The target is ribosome-binding factor A from Buchnera aphidicola.

Target sequence: MLKNFNRAERLGHCFQKELSYILYHNIHDPRLFHKGTITNVSVSRDFKYGKVFIILWSLQNKKKISQYLKILQNASGFISFLLGKRISLRILPKLFFFHDSSFLEGEKISLILKKK

Starting nanobody, numbered sequentially along the chain: EVQLVESGGGLVEAGGSLRLSCVASGLILSSSSTAWFRQVPGQEREFVSHISRFGGITYYADSVKGRFTISRDNAKNAMYLQMNELKPDDTAVYYCAAREVRYYGFGGIFSTNFWGQGTQVTVSS

Modelled complex:
């Protein structure tokens, strides 16, 4: 059990690094371009799913945040494809994108409210 | 105990440069998500720059792009903000911040934010 958490955690760190590169360098849609930073990636134990948490530095309007996440989620297949090419994955993970407000709010976050 | 200590602030003429330093103890900056924020009294804390814990990807607020550069020195456990072409609007207290994230399985994450005491930057016209 703990060994699987460590492997998923390490893969999450790898995903965070590579997805940060992809989002910064390979995503040129002006609605997505340079709007935020990936702060964490949580990977399922079977490595098929990834939760990607993003701080949006300049967007404070809930409607704009929701629009950003919807656009990003619609691109998730393309992003997962690029991720698979960069780290040679056999199974392309299904990615879900979430707003991370904890850094700007000064709060501890332990819940994923939209993922219920 | 985690402690972040900023230094390098001061008074500078418009167009000048300053380099801010943030030295950490009690946590490893290179494995943390770290950022600079600034605050003018009576206003909300404003994001300035961020450097990711993995890959070293940097992000800047639009108001400072091209003028400010964030960097990290792992041997000194320090983060820096090089500020060039300073403007009166850059006048603020600058804070170093670090975010420690603990993996809490696939169901969620747990994070803790740490802040320094701040260093004053004043840009005169």
């Amino acid at each position: 059990m703990l060994k699987n958490f460590n492997r998923a955690e390490r893969l999450g760190h790898c995903f965070q690094k590579e997805l940060s590169y992809i989002l910064y360098h390979n995503i040129h849609d002006p609605r997505l371009f340079h709007k935020g930073t990936i702060t964490n990636v949580s990977v399922s134990r079977d490595f098929k799913y990834g939760k990607v948490f993003i701080i949006l530095w300049s967007l404070q309007n809930k409607k704009k945040i929701s629009q950003y996440l919807k656009i990003l989620q619609n691109a998730s297949g393309f992003i997962s494809f690029l991720l698979g090419k960069r780290i040679s994955l056999r199974i392309l993970p299904k990615l879900f994108f979430f707003h991370d407000s904890s850094f700007l709010e000064g709060e501890k976050i332990s819940l994923i409210l939209k993922k219920k | 105990e985690v402690q972040l200590v900023e230094s390098g602030g001061g008074l500078v003429e418009a167009g000048g440069s300053l380099r801010l330093s943030c030295v950490a103890s009690g946590l490893i900056l290179s494995s943390s998500s770290t950022a600079w924020f600034r605050q003018v009294p009576g206003q909300e804390r404003e994001f300035v720059s961020h450097i990711s814990r993995f890959g070293g990807i940097t992000y800047y607020a639009d108001s400072v792009k091209g003028r400010f550069t964030i960097s990290r020195d792992n041997a000194k456990n320090a983060m820096y903000l090089q500020m060039n072409e300073l403007k009166p609007d850059d006048t603020a207290v600058y804070y170093c911040a670090a975010r420690e994230v603990r993996y809490y399985g696939f169901g969620g994450i747990f994070s803790t934010n740490f802040w320094g005491q701040g260093t004053q930057v004043t840009v005169s016209s």

All structures and outcomes here were computed, and none has been confirmed by experiment.

## Design 1: F54Y, G105L

Predicted binding deteriorated after F54Y and G105L. In the starting nanobody, our reference, F54 of CDR2 lay against the target's H13 and Q16, while G105 of CDR3 grazed target S42. The variant could not be placed reliably, leaving the effects of the added hydroxyl and bulk unclear.

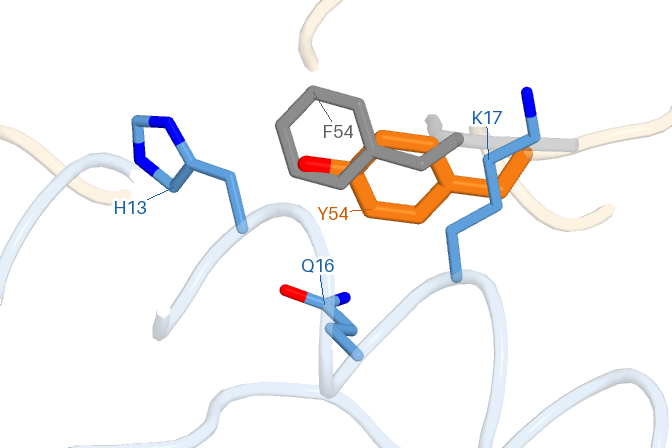
F54Y near target H13, Q16 and K17, with the old side chain gray, the new one orange and target residues blue. Dashes in these pictures mark polar contacts in a single prediction; the discussion ignores those that don't recur across predictions.

## Design 2: H50V, R99P

Computationally, the binder carrying H50V and R99P bound far worse than the reference. H50 in CDR2 had rested on target T37 and W57. R99 in CDR3 had hydrogen-bonded to target T39 and S102 and formed a salt bridge with D100. Proline's side chain can do neither, a plausible cause, though no dependable pose emerged.

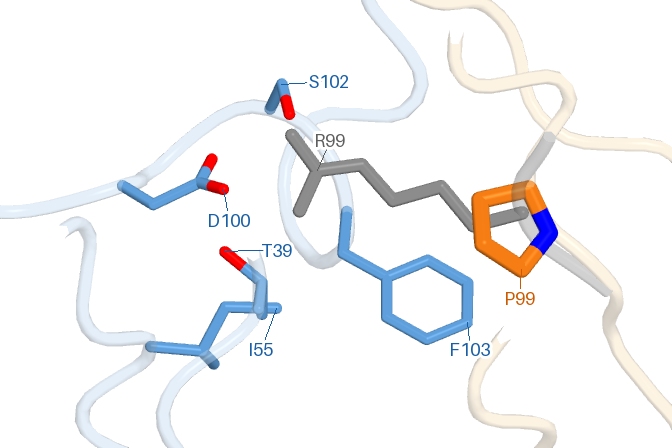
R99P laid onto the earlier design's pose, near target T39, D100, S102 and F103.

## Design 3: F110P, N113V

The F110P and N113V variant was predicted to bind more tightly and became the reference. In CDR3, P110 gave up the phenylalanine's contact with target K108. V113 traded a hydrogen bond to the target's S102 backbone for packing against S102, still touching F103. A nonpolar side chain may suit that aromatic neighbor, but the pose also shifted, so neither mutation can take sole credit.

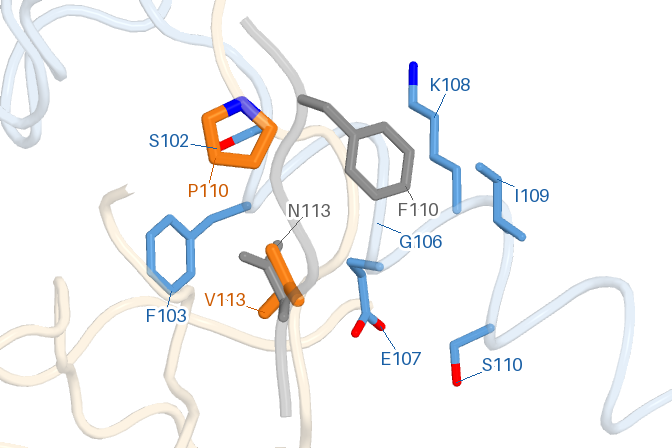
N113V and F110P near target S102, F103 and K108.

## Design 4: Y59E, A97G, G105L

Modelled binding declined after Y59E, A97G and G105L. Y59 in CDR2 had covered target H34, K35 and W57; glutamate kept only W57 and hydrogen-bonded to T37. G97 hardly reached target F103, where alanine had packed. As the pose shifted, these losses perhaps outweighed L105's packing against target F5 and R45.

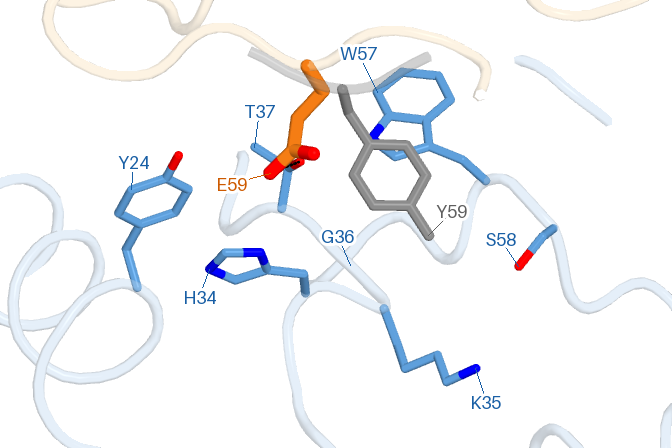
Y59E near target H34, K35, T37 and W57.

## Design 5: R53Q, G107W

With R53Q and G107W, the computed binding compared unfavorably with the reference. Q53 in CDR2 kept the hydrogen bond to target Q16 and added one to the T39 backbone, but lost arginine's packing against H13. W107, like glycine, only brushed target K51. Binder Y59 also lost its hold on target H34 and K35, which may have contributed.

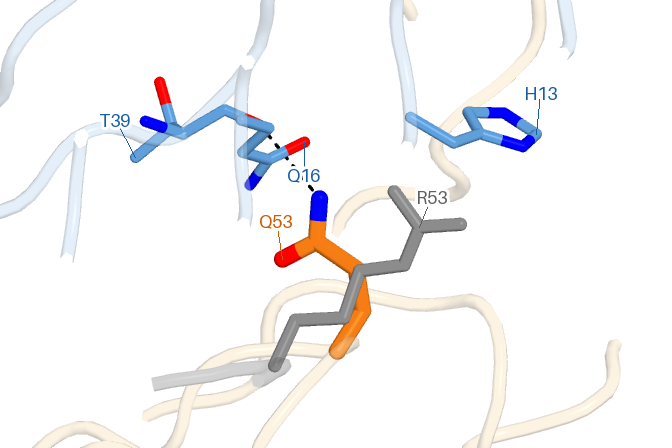
R53Q near target H13, Q16 and T39.

## Design 6: R53N, R99S

The R53N and R99S variant was expected to bind less tightly than the reference. N53 still hydrogen-bonded to target Q16 but left H13. S99 lost the links to target T39, D100 and S102, probably because serine is short and uncharged.

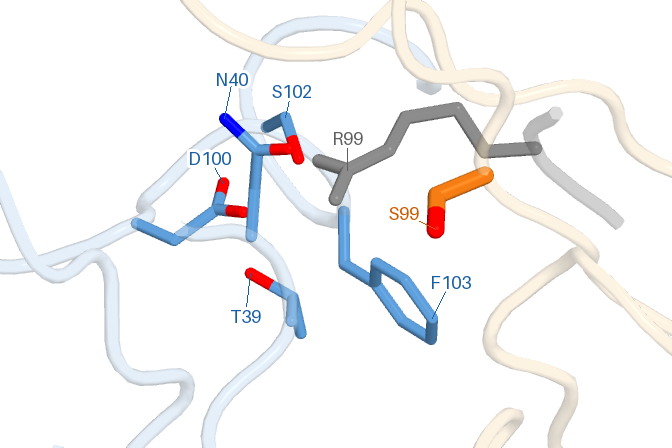
R99S near target T39, D100, S102 and F103.

## Design 7: I57V, Y103A

Predicted binding weakened after I57V and Y103A. Binder I57, in CDR2, had leaned on target Y24, whereas valine merely skimmed S20. Y103 in CDR3 had packed against target A8, E9 and S42 and hydrogen-bonded to the V43 backbone; alanine scarcely reached E9. Both replacements seemed too small.

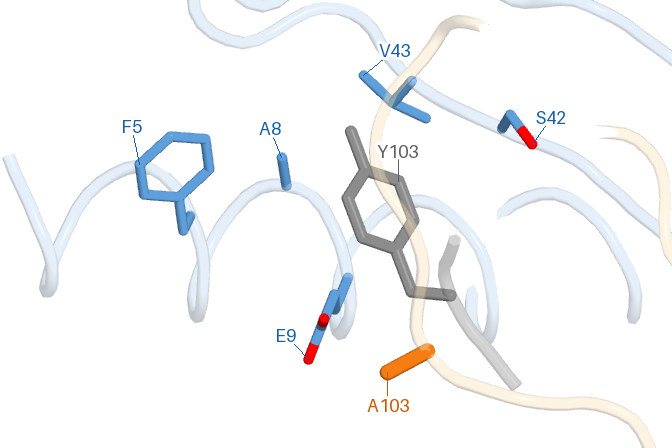
Y103A near target A8, E9, S42 and V43.

## Design 8: H50N, G105L

Computationally, the binder with H50N and G105L bound comparably to the reference, which stayed unchanged. N50 preserved the packing against target T37 and W57 and hydrogen-bonded to T37, suggesting that another polar residue can stand in for histidine. L105 met target F5, with no overall gain.

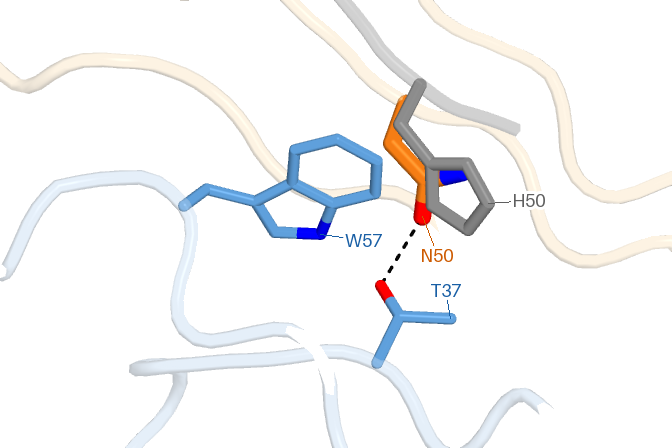
H50N near target T37 and W57.

## Design 9: F54L, Y103F

The F54L and Y103F variant bound less tightly in the prediction. L54 kept target Q16 but lost K17. Without its hydroxyl, the binder's ring at 103 could not hydrogen-bond to the target's V43 backbone, and it lay against N40 instead. The hydroxyl may help position that ring.

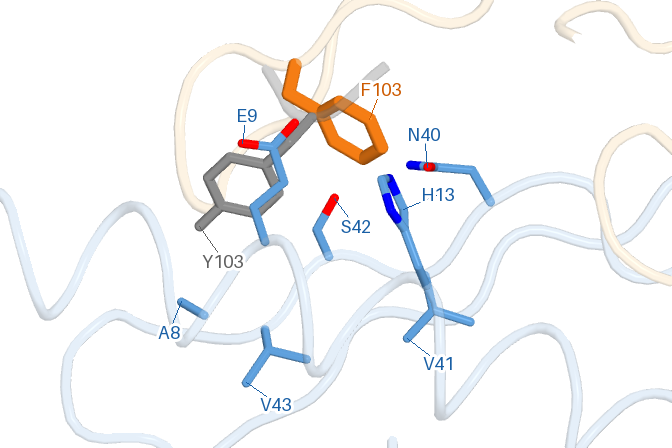
Y103F near target A8, E9, N40, S42 and V43.

## Design 10: H50G, Y103W

Modelled binding deteriorated sharply after H50G and Y103W. Glycine removed the side chain facing target T37 and W57, and tryptophan put a larger ring system where tyrosine had met E9 and V43. Without a trustworthy pose, either could have been responsible.

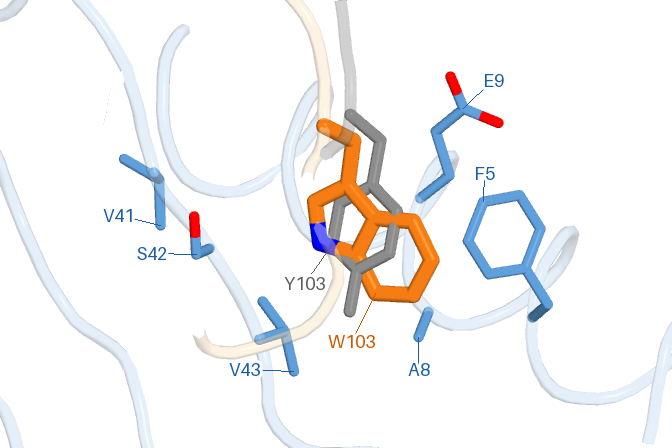
Y103W near target A8, E9, S42 and V43.

## Design 11: F106E, I109R

The binder carrying F106E and I109R was computed to bind about as well as the reference, which was retained. F106 in CDR3 had spread across target S42 to S44 and Y49 to K51, while glutamate touched only S44. Position 109 had no stable contact before or after. The contacts do not explain why so much packing was dispensable.

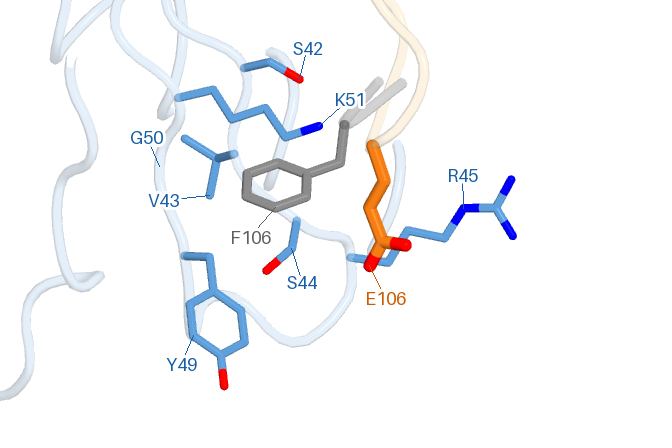
F106E near target S42, S44, Y49 and K51.

## Design 12: V101F, R102Y

The V101F and R102Y variant was predicted to bind less tightly than the reference. In CDR3, F101 packed against target N40 more than valine had, while Y102 lost arginine's faint contact there. The pose shifted, pulling binder F54 off target K17 and binder Y59 off H34 and K35, so the added rings may have disturbed CDR2's fit.

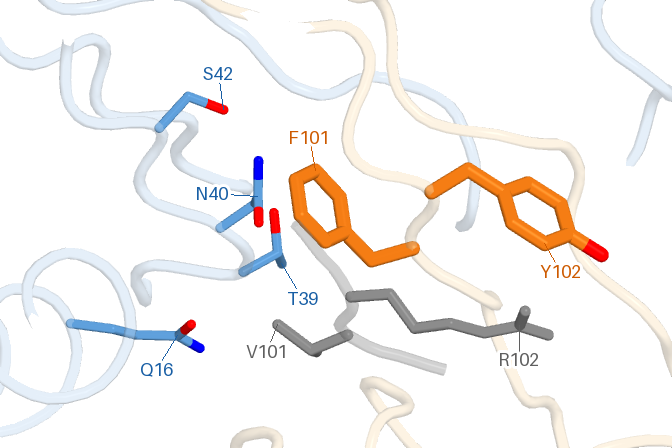
V101F and R102Y near target Q16, T39 and N40.

## Design 13: S52K, F54V, G108I

Predicted binding fell steeply after S52K, F54V and G108I. S52 in CDR2 had made no lasting contact, and G108 in CDR3 had only grazed target S42. Enlarging both while removing the ring beside target Q16 and K17 gave no reliable pose, and the cause stayed unresolved.

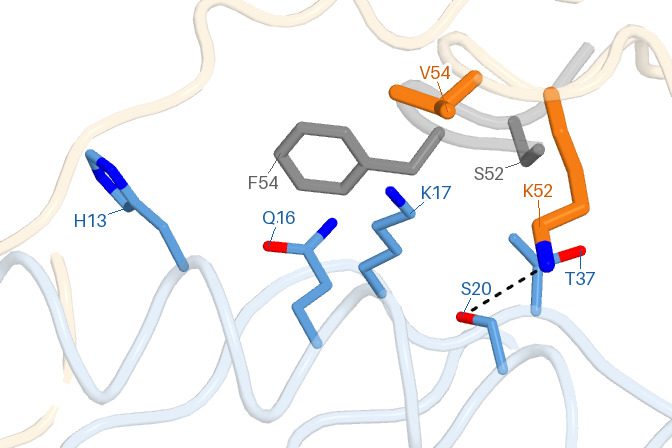
F54V and S52K near target Q16, K17 and T37.

## Design 14: S52K, R99K, Y103L

Computationally, the binder with S52K, R99K and Y103L bound far worse than the reference. Lysine kept the charge at 99 but lacked the branched tip arginine had offered to target T39, D100 and S102. Leucine lacked the hydroxyl that had reached target V43. Either loss might have mattered, as might K52, but the pose was too uncertain to say.

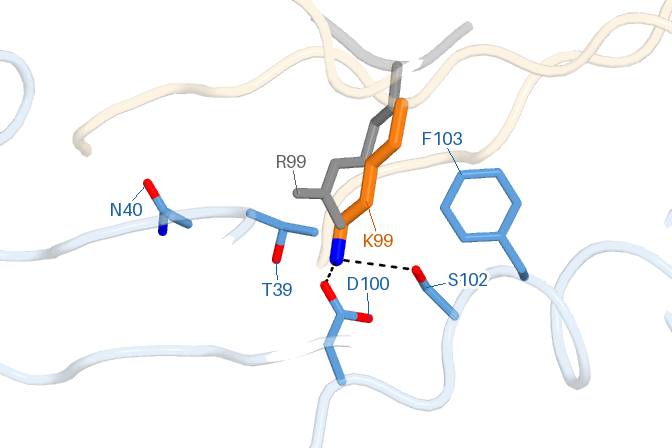
R99K near target T39, D100, S102 and F103.

## Design 15: S33I, I57W

The S33I and I57W variant was predicted to bind far more tightly and became the reference. In CDR1, I33 extended serine's contact with target F103 to T39 and W57. The binder's new W57 reached beyond target Y24 to S20, Y21 and H25, hydrogen-bonding to H25. Both larger side chains probably buried more nonpolar surface, though their shares could not be separated.

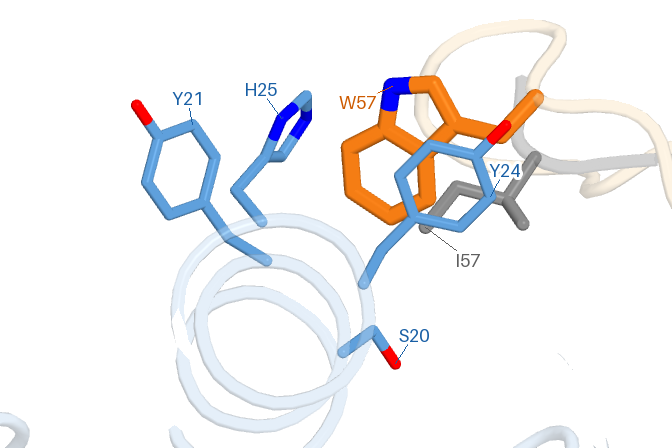
Binder I57W near target S20, Y21, Y24 and H25.

## Design 16: Y104V, I109V, S111R

Modelled binding improved after Y104V, I109V and S111R, all in CDR3, and these were kept. V109 added target N40 and D100 to the F53 contact that isoleucine had in the reference. Position 104 made no consistent contact, and R111 only brushed target S101, S102 and E105. New backbone-mediated hydrogen bonds, from binder R53 to target I38 and binder G107 to target S42, suggested a better overall fit.

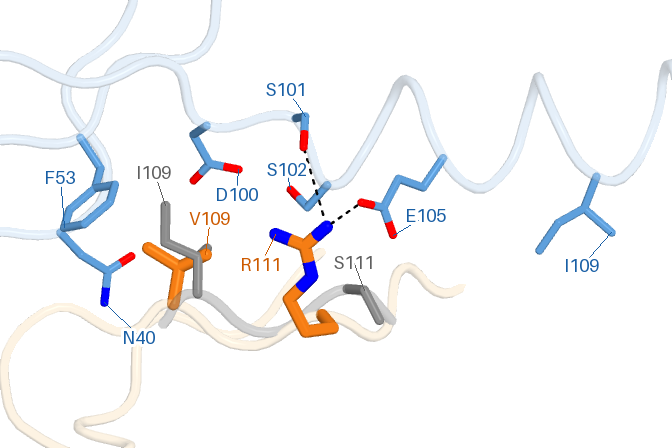
I109V and S111R near target N40, F53, D100, S102 and E105.

## What the predictions favor

Design 16 was the best overall, carrying S33I, I57W, Y104V, I109V, F110P, S111R and N113V. Its modelled interface was confident and its predicted binding far better than the starting nanobody's.

Final sequence: EVQLVESGGGLVEAGGSLRLSCVASGLILSSSITAWFRQVPGQEREFVSHISRFGGWTYYADSVKGRFTISRDNAKNAMYLQMNELKPDDTAVYYCAAREVRYVGFGGVPRTVFWGQGTQVTVSS

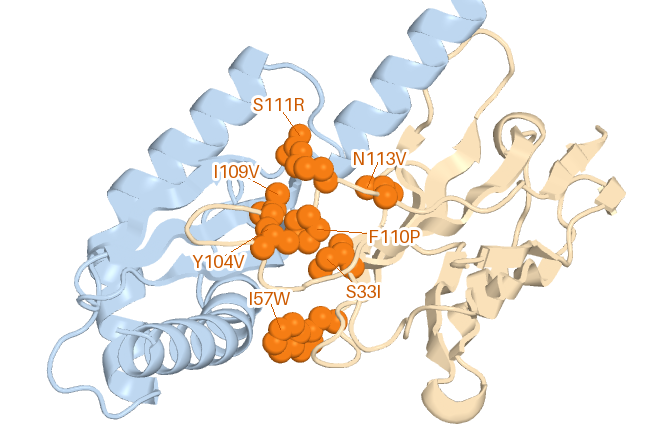
The final complex, with the target pale blue, the binder pale orange and side chains that differ from the start as orange spheres.

The predictions favor nonpolar cover for the target's W57 and F103, supplied by binder I33, A97, V113 and framework aromatics such as F37 and F47. They also favor a large aromatic at binder position 57, facing the target helix from S20 to H25, with F54 and Y59 alongside.

Among polar contacts, they favor arginine at binder 99 for target D100 and S102, arginine at 53 near target Q16, and histidine or asparagine at 50 beside target T37. Tyrosine was preferred at binder 103, near target E9, whereas F106 appeared replaceable.

They argue against shrinking binder position 57, replacing R53, F54, R99 or Y103, or adding rings at 101 and 102. Every mutation was tested alongside others, so each preference remains an inference.